# Shaping an antibody against RNA-free ribonuclease P

An arginine on a helix of RNA-free ribonuclease P from Hyperthermus butylicus shows how much a side chain can offer a binder: it meets the starting antibody through a salt bridge, a hydrogen bond and contact with an aromatic ring. Around it lies a mostly helical site rich in both positive and negative charges.

Target sequence: MAEARLQRLLRVYVLDTSALTDTRLRSLLGSGSLDEAVRRFAELIASVRIAYGVEVYMPPTVYEEARRFLLSNGVTVQSFEALAAWITIKPPTRHEIRIPASIVRDYVEEVRARLARGLRVAEEHVRRAFEAGGLYAAETASREARREKLGAIIRGLRERYREATRHGMLDSVEDLDAVLLALEVRGVLVSNDEGVRRFAEALGVISIDPPKFISVLQGLLRHSKTGGVAREEAHSTS

Starting antibody Fv: VH: EVQLLESGGGLVQPGGSLRLSCAASGFTFSDYAMSWVRQAPGKGLEWVSAIKGSGGYKYYADSVKGRFTISRDNSKNTLYLQMNSLRAEDTAVYYCARGRYDSLEYYFDYWGQGTLVTVSS VL: NFMLTQPHSVSESPGKTVTISCTRSSGDIADNYVQWYQQRPGSSPTTVIYEDNQRPSGVPDRFSGSIDSSSNSASLTISGLKTEDEADYYCQSYDYSDLVVFGGGTKLTVL

All structures and binding changes here are computed predictions, unconfirmed by measurement.

H: and L: mark the antibody's heavy and light chains, numbered sequentially rather than by an antibody scheme. Target residues, such as that arginine, R120, have no prefix. Each candidate is built on and compared with the working design, the best so far.

## Candidate 1: Y to F at position H:57

What is the expected affinity change for this CDR-H2 substitution?

Prediction: A large increase.

H:Y57 lies against D106, R198, F199 and A202. Phenylalanine keeps these neighbors and adds I103. With I103, F199 and A202 forming a nonpolar patch, a ring without a hydroxyl plausibly settles in better, having no polar group to strip of water. This becomes the working design.

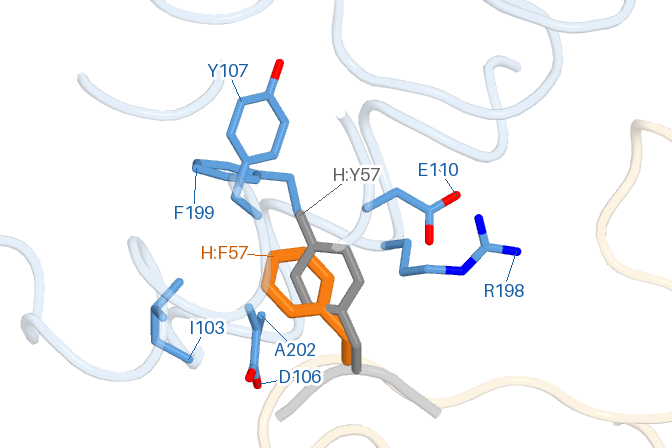
Y to F at position H:57, with the old side chain gray, the new one orange, and target residues including I103, D106, R198, F199 and A202 blue. Throughout, dashed lines are the polar contacts of just the one model drawn; the text goes by what most predictions agree on, which may be fewer bonds.

## Candidate 2: R to S at position H:100, L to R at position H:104

Is this CDR-H3 pair an upgrade over the working design?

Prediction: No, it is a sideways move.

Neither residue at H:100 holds a lasting contact with the target. H:L104 rests against A113, and arginine gives that up. New contacts elsewhere, from H:Y60 to S238 and H:K65 to E194, bring no net benefit. The pair is set aside.

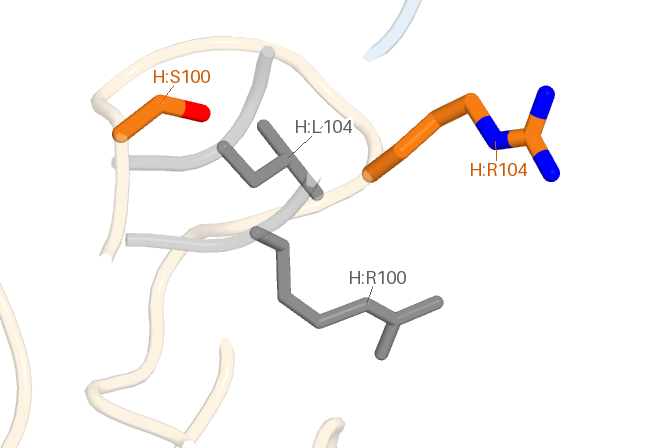
R to S at position H:100 and L to R at position H:104, with the old binder overlaid on the new pose and no target residue near enough to draw.

## Candidate 3: R to P at position H:100, S to V at position H:103, G to K at position L:27

Do these substitutions cost anything in binding?

Prediction: No cost; binding holds.

Proline at H:100, like arginine, does not engage the target. In CDR-H3, H:S103 only grazes A113, whereas valine leans on E109. The new CDR-L1 lysine just brushes E163. H:Y106 gains contacts with E110 and R117 while L:Y96 leaves E163 and A164, so gains and losses may cancel. The working design stays.

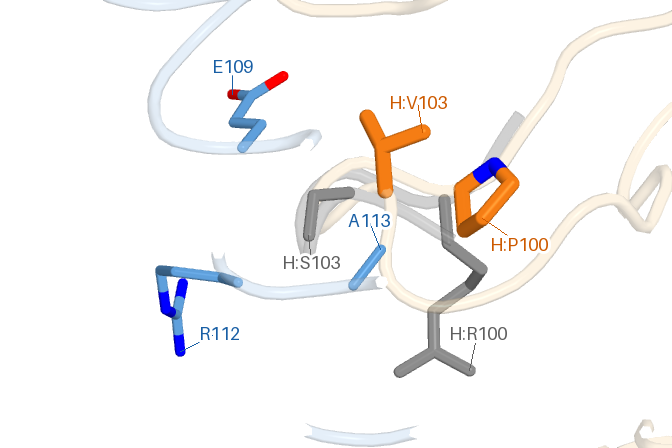
S to V at position H:103 and R to P at position H:100, with target residues E109, R112 and A113.

## Candidate 4: D to K at position H:31, K to N at position H:52, Y to E at position L:33

Would this set tighten or loosen the grip on the target?

Prediction: Loosen it.

In CDR-H1, lysine replaces the H:D31 salt bridge to R105 with a meeting of like charges. In CDR-H2, asparagine hydrogen-bonds to D106 but cannot keep the H:K52 salt bridge to E110. In CDR-L1, glutamate preserves the tyrosine's contact with R120 and adds a salt bridge. The disrupted heavy-chain charge pairs probably outweigh that gain, although no substitution is tested alone. None is kept.

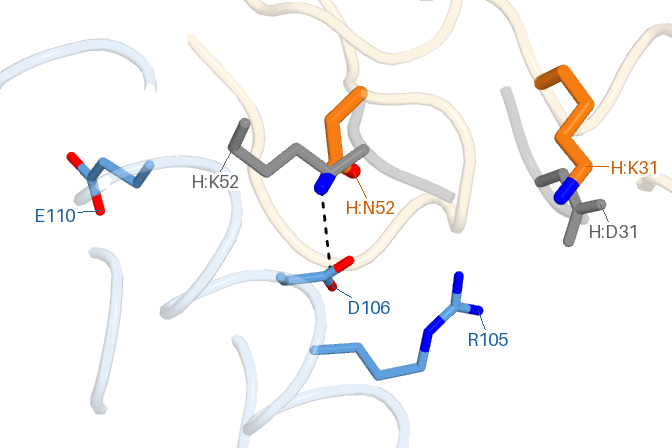
K to N at position H:52 and D to K at position H:31, with target residues R105, D106 and E110.

## Candidate 5: L to R at position H:104

What affinity change is expected from this substitution alone?

Prediction: None to speak of.

Leucine touches A113. Here arginine reaches both A113 and A116 and makes a backbone hydrogen bond with R117. It finds no acidic partner, however, which may be why the wider contact does not pay. Leucine stays.

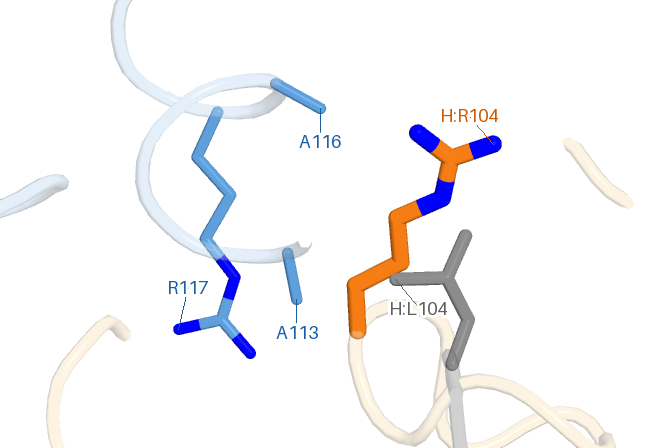
L to R at position H:104, with target residues A113, A116 and R117.

## Candidate 6: Y to E at position H:101, D to G at position H:102

Is this CDR-H3 pair an upgrade for binding?

Prediction: Yes, a slight one.

H:Y101 only skims R105 and E109. Glutamate forms a salt bridge with R105 but also approaches the negative E109, which may limit the benefit. Glycine at H:102 drops the aspartate's faint contact with R112. Their contributions cannot be separated, and both enter the working design.

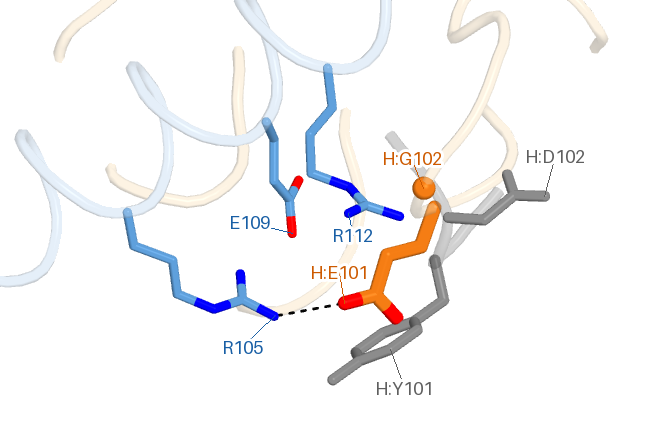
Y to E at position H:101 and D to G at position H:102, with target residues R105, E109 and R112.

## Candidate 7: L to P at position H:104, E to D at position H:105, G to K at position L:27

Does this combination sacrifice any binding?

Prediction: No, binding stays about level.

In the working design's model, none of these positions engages the target consistently. Now proline meets A113, aspartate forms a salt bridge with R117, and lysine forms another with E163. The charges look well matched, so the contacts do not explain the flat result. The working design is unchanged.

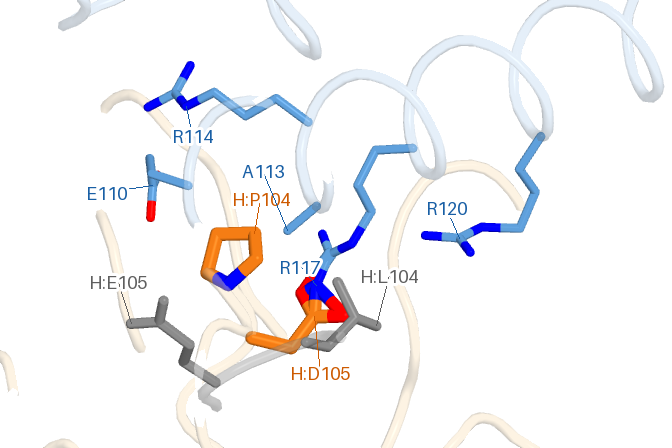
E to D at position H:105 and L to P at position H:104, with target residues including A113, R114 and R117.

## Candidate 8: S to V at position H:103, L to R at position H:104, E to D at position H:105

Would rewriting this stretch of CDR-H3 tighten or loosen the grip?

Prediction: Neither, likely.

The old stretch makes only a glancing contact, from H:S103 to A113. Valine now lies against R117 and arginine against A113, but H:D105 has no stable partner. Its salt bridge thus seems to depend on its surroundings. These substitutions are not adopted.

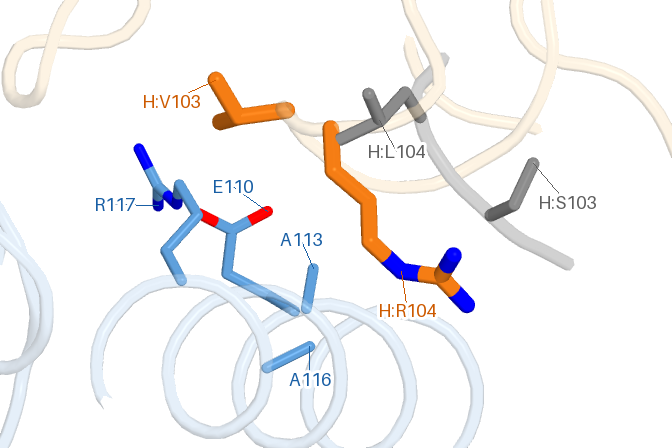
S to V at position H:103 and L to R at position H:104 near E110, A113, A116 and R117, with the old binder overlaid on the new pose.

## Candidate 9: R to S at position H:100, L to P at position H:104, E to D at position H:105, G to K at position L:27

How is affinity expected to change with this set?

Prediction: It increases.

From previously unengaged positions, H:D105 forms a salt bridge with R117 and L:K27 with E163. L:Y94 also comes to rest against R117. Neither H:100 nor H:104 holds the target before or after.

Only the serine distinguishes this from candidate 7, yet it accompanies no gain in candidate 2. It appears to help in this combination, perhaps by altering the loop's shape or removing positive charge near an arginine-rich surface. The whole set joins the working design.

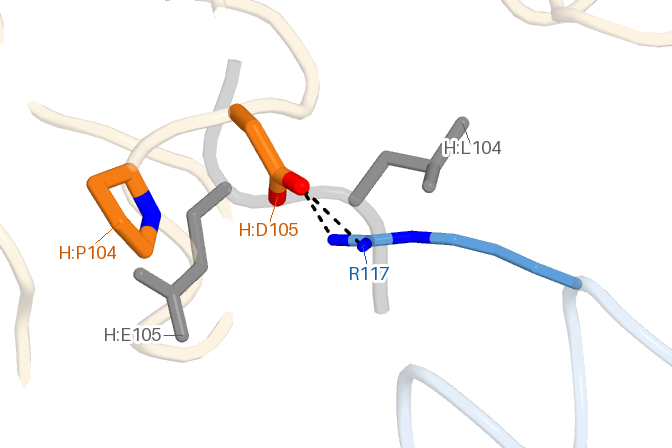
E to D at position H:105 and L to P at position H:104 near R117, with the old binder overlaid on the new pose.

## Candidate 10: G to H at position H:99

Is histidine at the base of CDR-H3 an upgrade?

Prediction: No, it is a downgrade.

Neither glycine nor histidine maintains contact with the target. Elsewhere, the L:K27 salt bridge to E163 disappears, as does the packing of L:Y94 with R117 and H:K52 with E110, though H:F57 gains Y107. The effect is presumably indirect. Glycine stays.

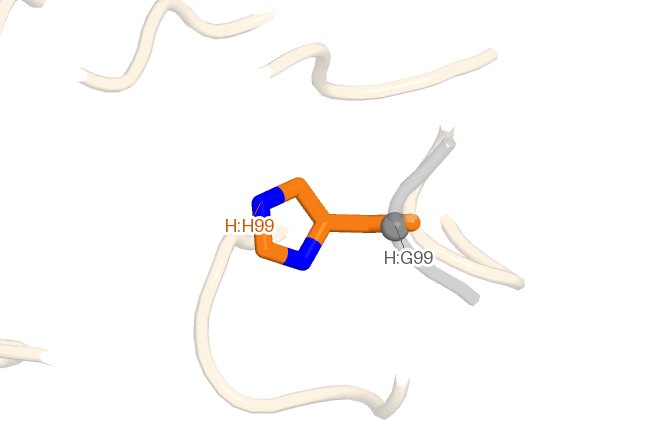
G to H at position H:99, with no target residue near enough to draw.

## Candidate 11: S to V at position H:103

Does valine alone cost any binding?

Prediction: No, binding holds.

Serine's marginal contact with R117 vanishes, and valine finds no replacement. L:S97 gains hydrogen bonds to E110 and R114 while L:Y96 leaves A164. Position H:103 seems to contribute little directly, and serine is retained.

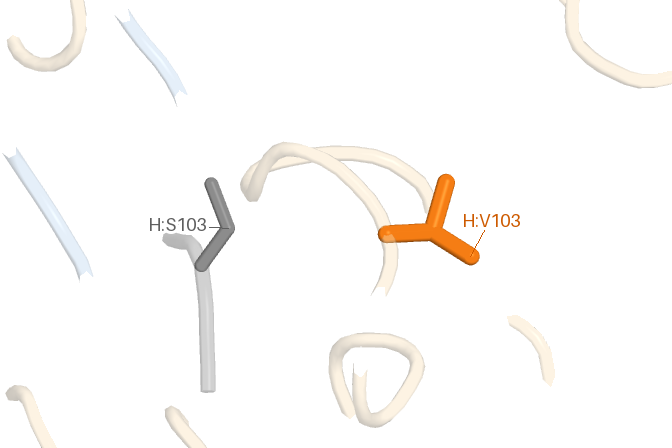
S to V at position H:103, with the old binder overlaid on the new pose and no target residue within drawing range.

## Candidate 12: G to H at position H:99, S to V at position H:103

Would these together strengthen or weaken the hold?

Prediction: Probably neither.

Neither new side chain settles on the target. L:Y94 again loses R117, while L:N32 gains a backbone hydrogen bond with R120. The penalty of candidate 10 does not recur, so histidine's effect appears to depend on the rest of the loop. The pair is not kept.

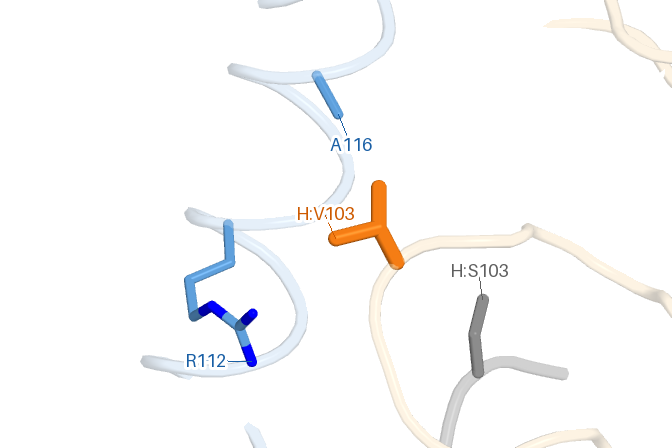
S to V at position H:103 near R112 and A116, with the old binder overlaid on the new pose.

## Candidate 13: S to V at position H:103, V to W at position L:100

What is the expected affinity change for this variant?

Prediction: Little or none.

H:V103 again lacks a partner. In CDR-L3, tryptophan makes no lasting target contact, just like the valine it replaces. Extra bulk presumably offers little where it does not reach the target. The working design stands.

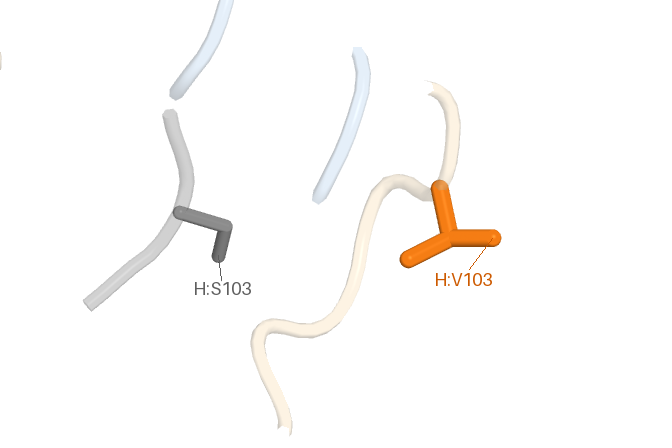
S to V at position H:103, with the old binder overlaid on the new pose and no target residue close enough to show.

## Candidate 14: G to H at position H:99, S to V at position H:103, P to R at position H:104

Does this CDR-H3 set improve on the working design's binding?

Prediction: No, it comes out about even.

Unlike proline, arginine reaches E110, though without a salt bridge. Histidine and valine remain unengaged, and L:Y94 loses R117, possibly offsetting the new contact. The set is left out.

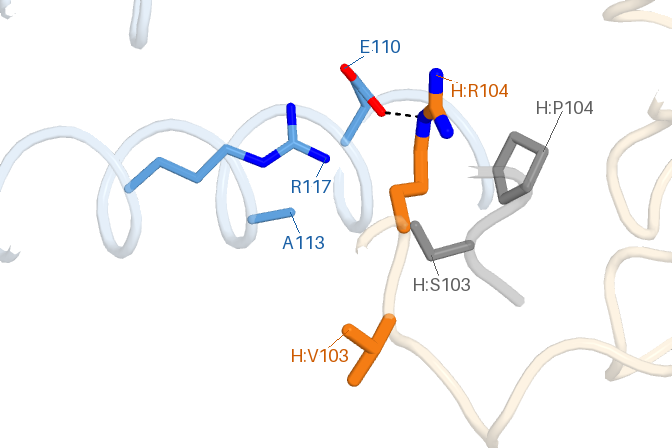
P to R at position H:104 and S to V at position H:103 near E110, A113 and R117, with the old binder overlaid on the new pose.

## The final design

Candidate 9, which also carries the substitutions of candidates 1 and 6, is the best overall. It is predicted to bind far better than the starting antibody, with moderate confidence in the modelled interface.

Final sequence: VH: EVQLLESGGGLVQPGGSLRLSCAASGFTFSDYAMSWVRQAPGKGLEWVSAIKGSGGFKYYADSVKGRFTISRDNSKNTLYLQMNSLRAEDTAVYYCARGSEGSPDYYFDYWGQGTLVTVSS VL: NFMLTQPHSVSESPGKTVTISCTRSSKDIADNYVQWYQQRPGSSPTTVIYEDNQRPSGVPDRFSGSIDSSSNSASLTISGLKTEDEADYYCQSYDYSDLVVFGGGTKLTVL

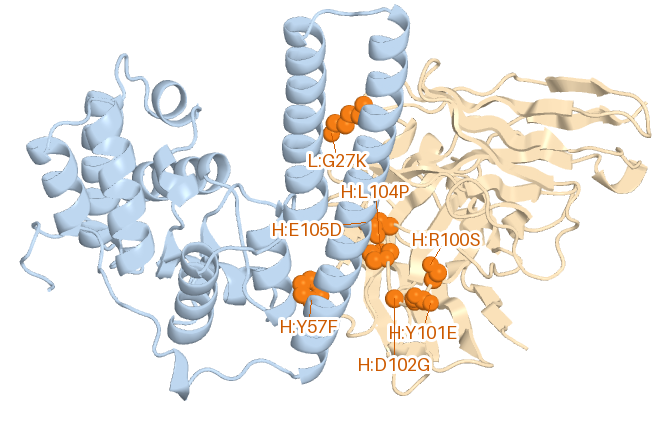
The whole final complex, with the target pale blue, the binder pale orange, and side chains that differ from the start as orange spheres.

## What this target wants from a binder

Most clearly, the predictions favor a nonpolar aromatic ring at H:57, phenylalanine over tyrosine, against I103, F199 and A202.

Across the rest of the site they favor complementary charges. Acidic side chains meet the target's arginines: H:D31 with R105, H:D105 with R117, L:D52 with R120, L:D28 with R128, and L:D31 with R128 and R160. Lysines at H:52 and L:27 answer E110 and E163. Tyrosines at H:59, L:33 and L:94 lie against R198, R120 and R117. These pairings appear in the final model but are not tested individually.

The predictions argue against disrupting the H:31 and H:52 charge pairs together, and against histidine alone at H:99. They show no reward for valine at H:103, arginine at H:104 or tryptophan at L:100. Even well-matched charges need the right setting: H:D105 and L:K27 are favored as part of a set with H:S100 and H:P104.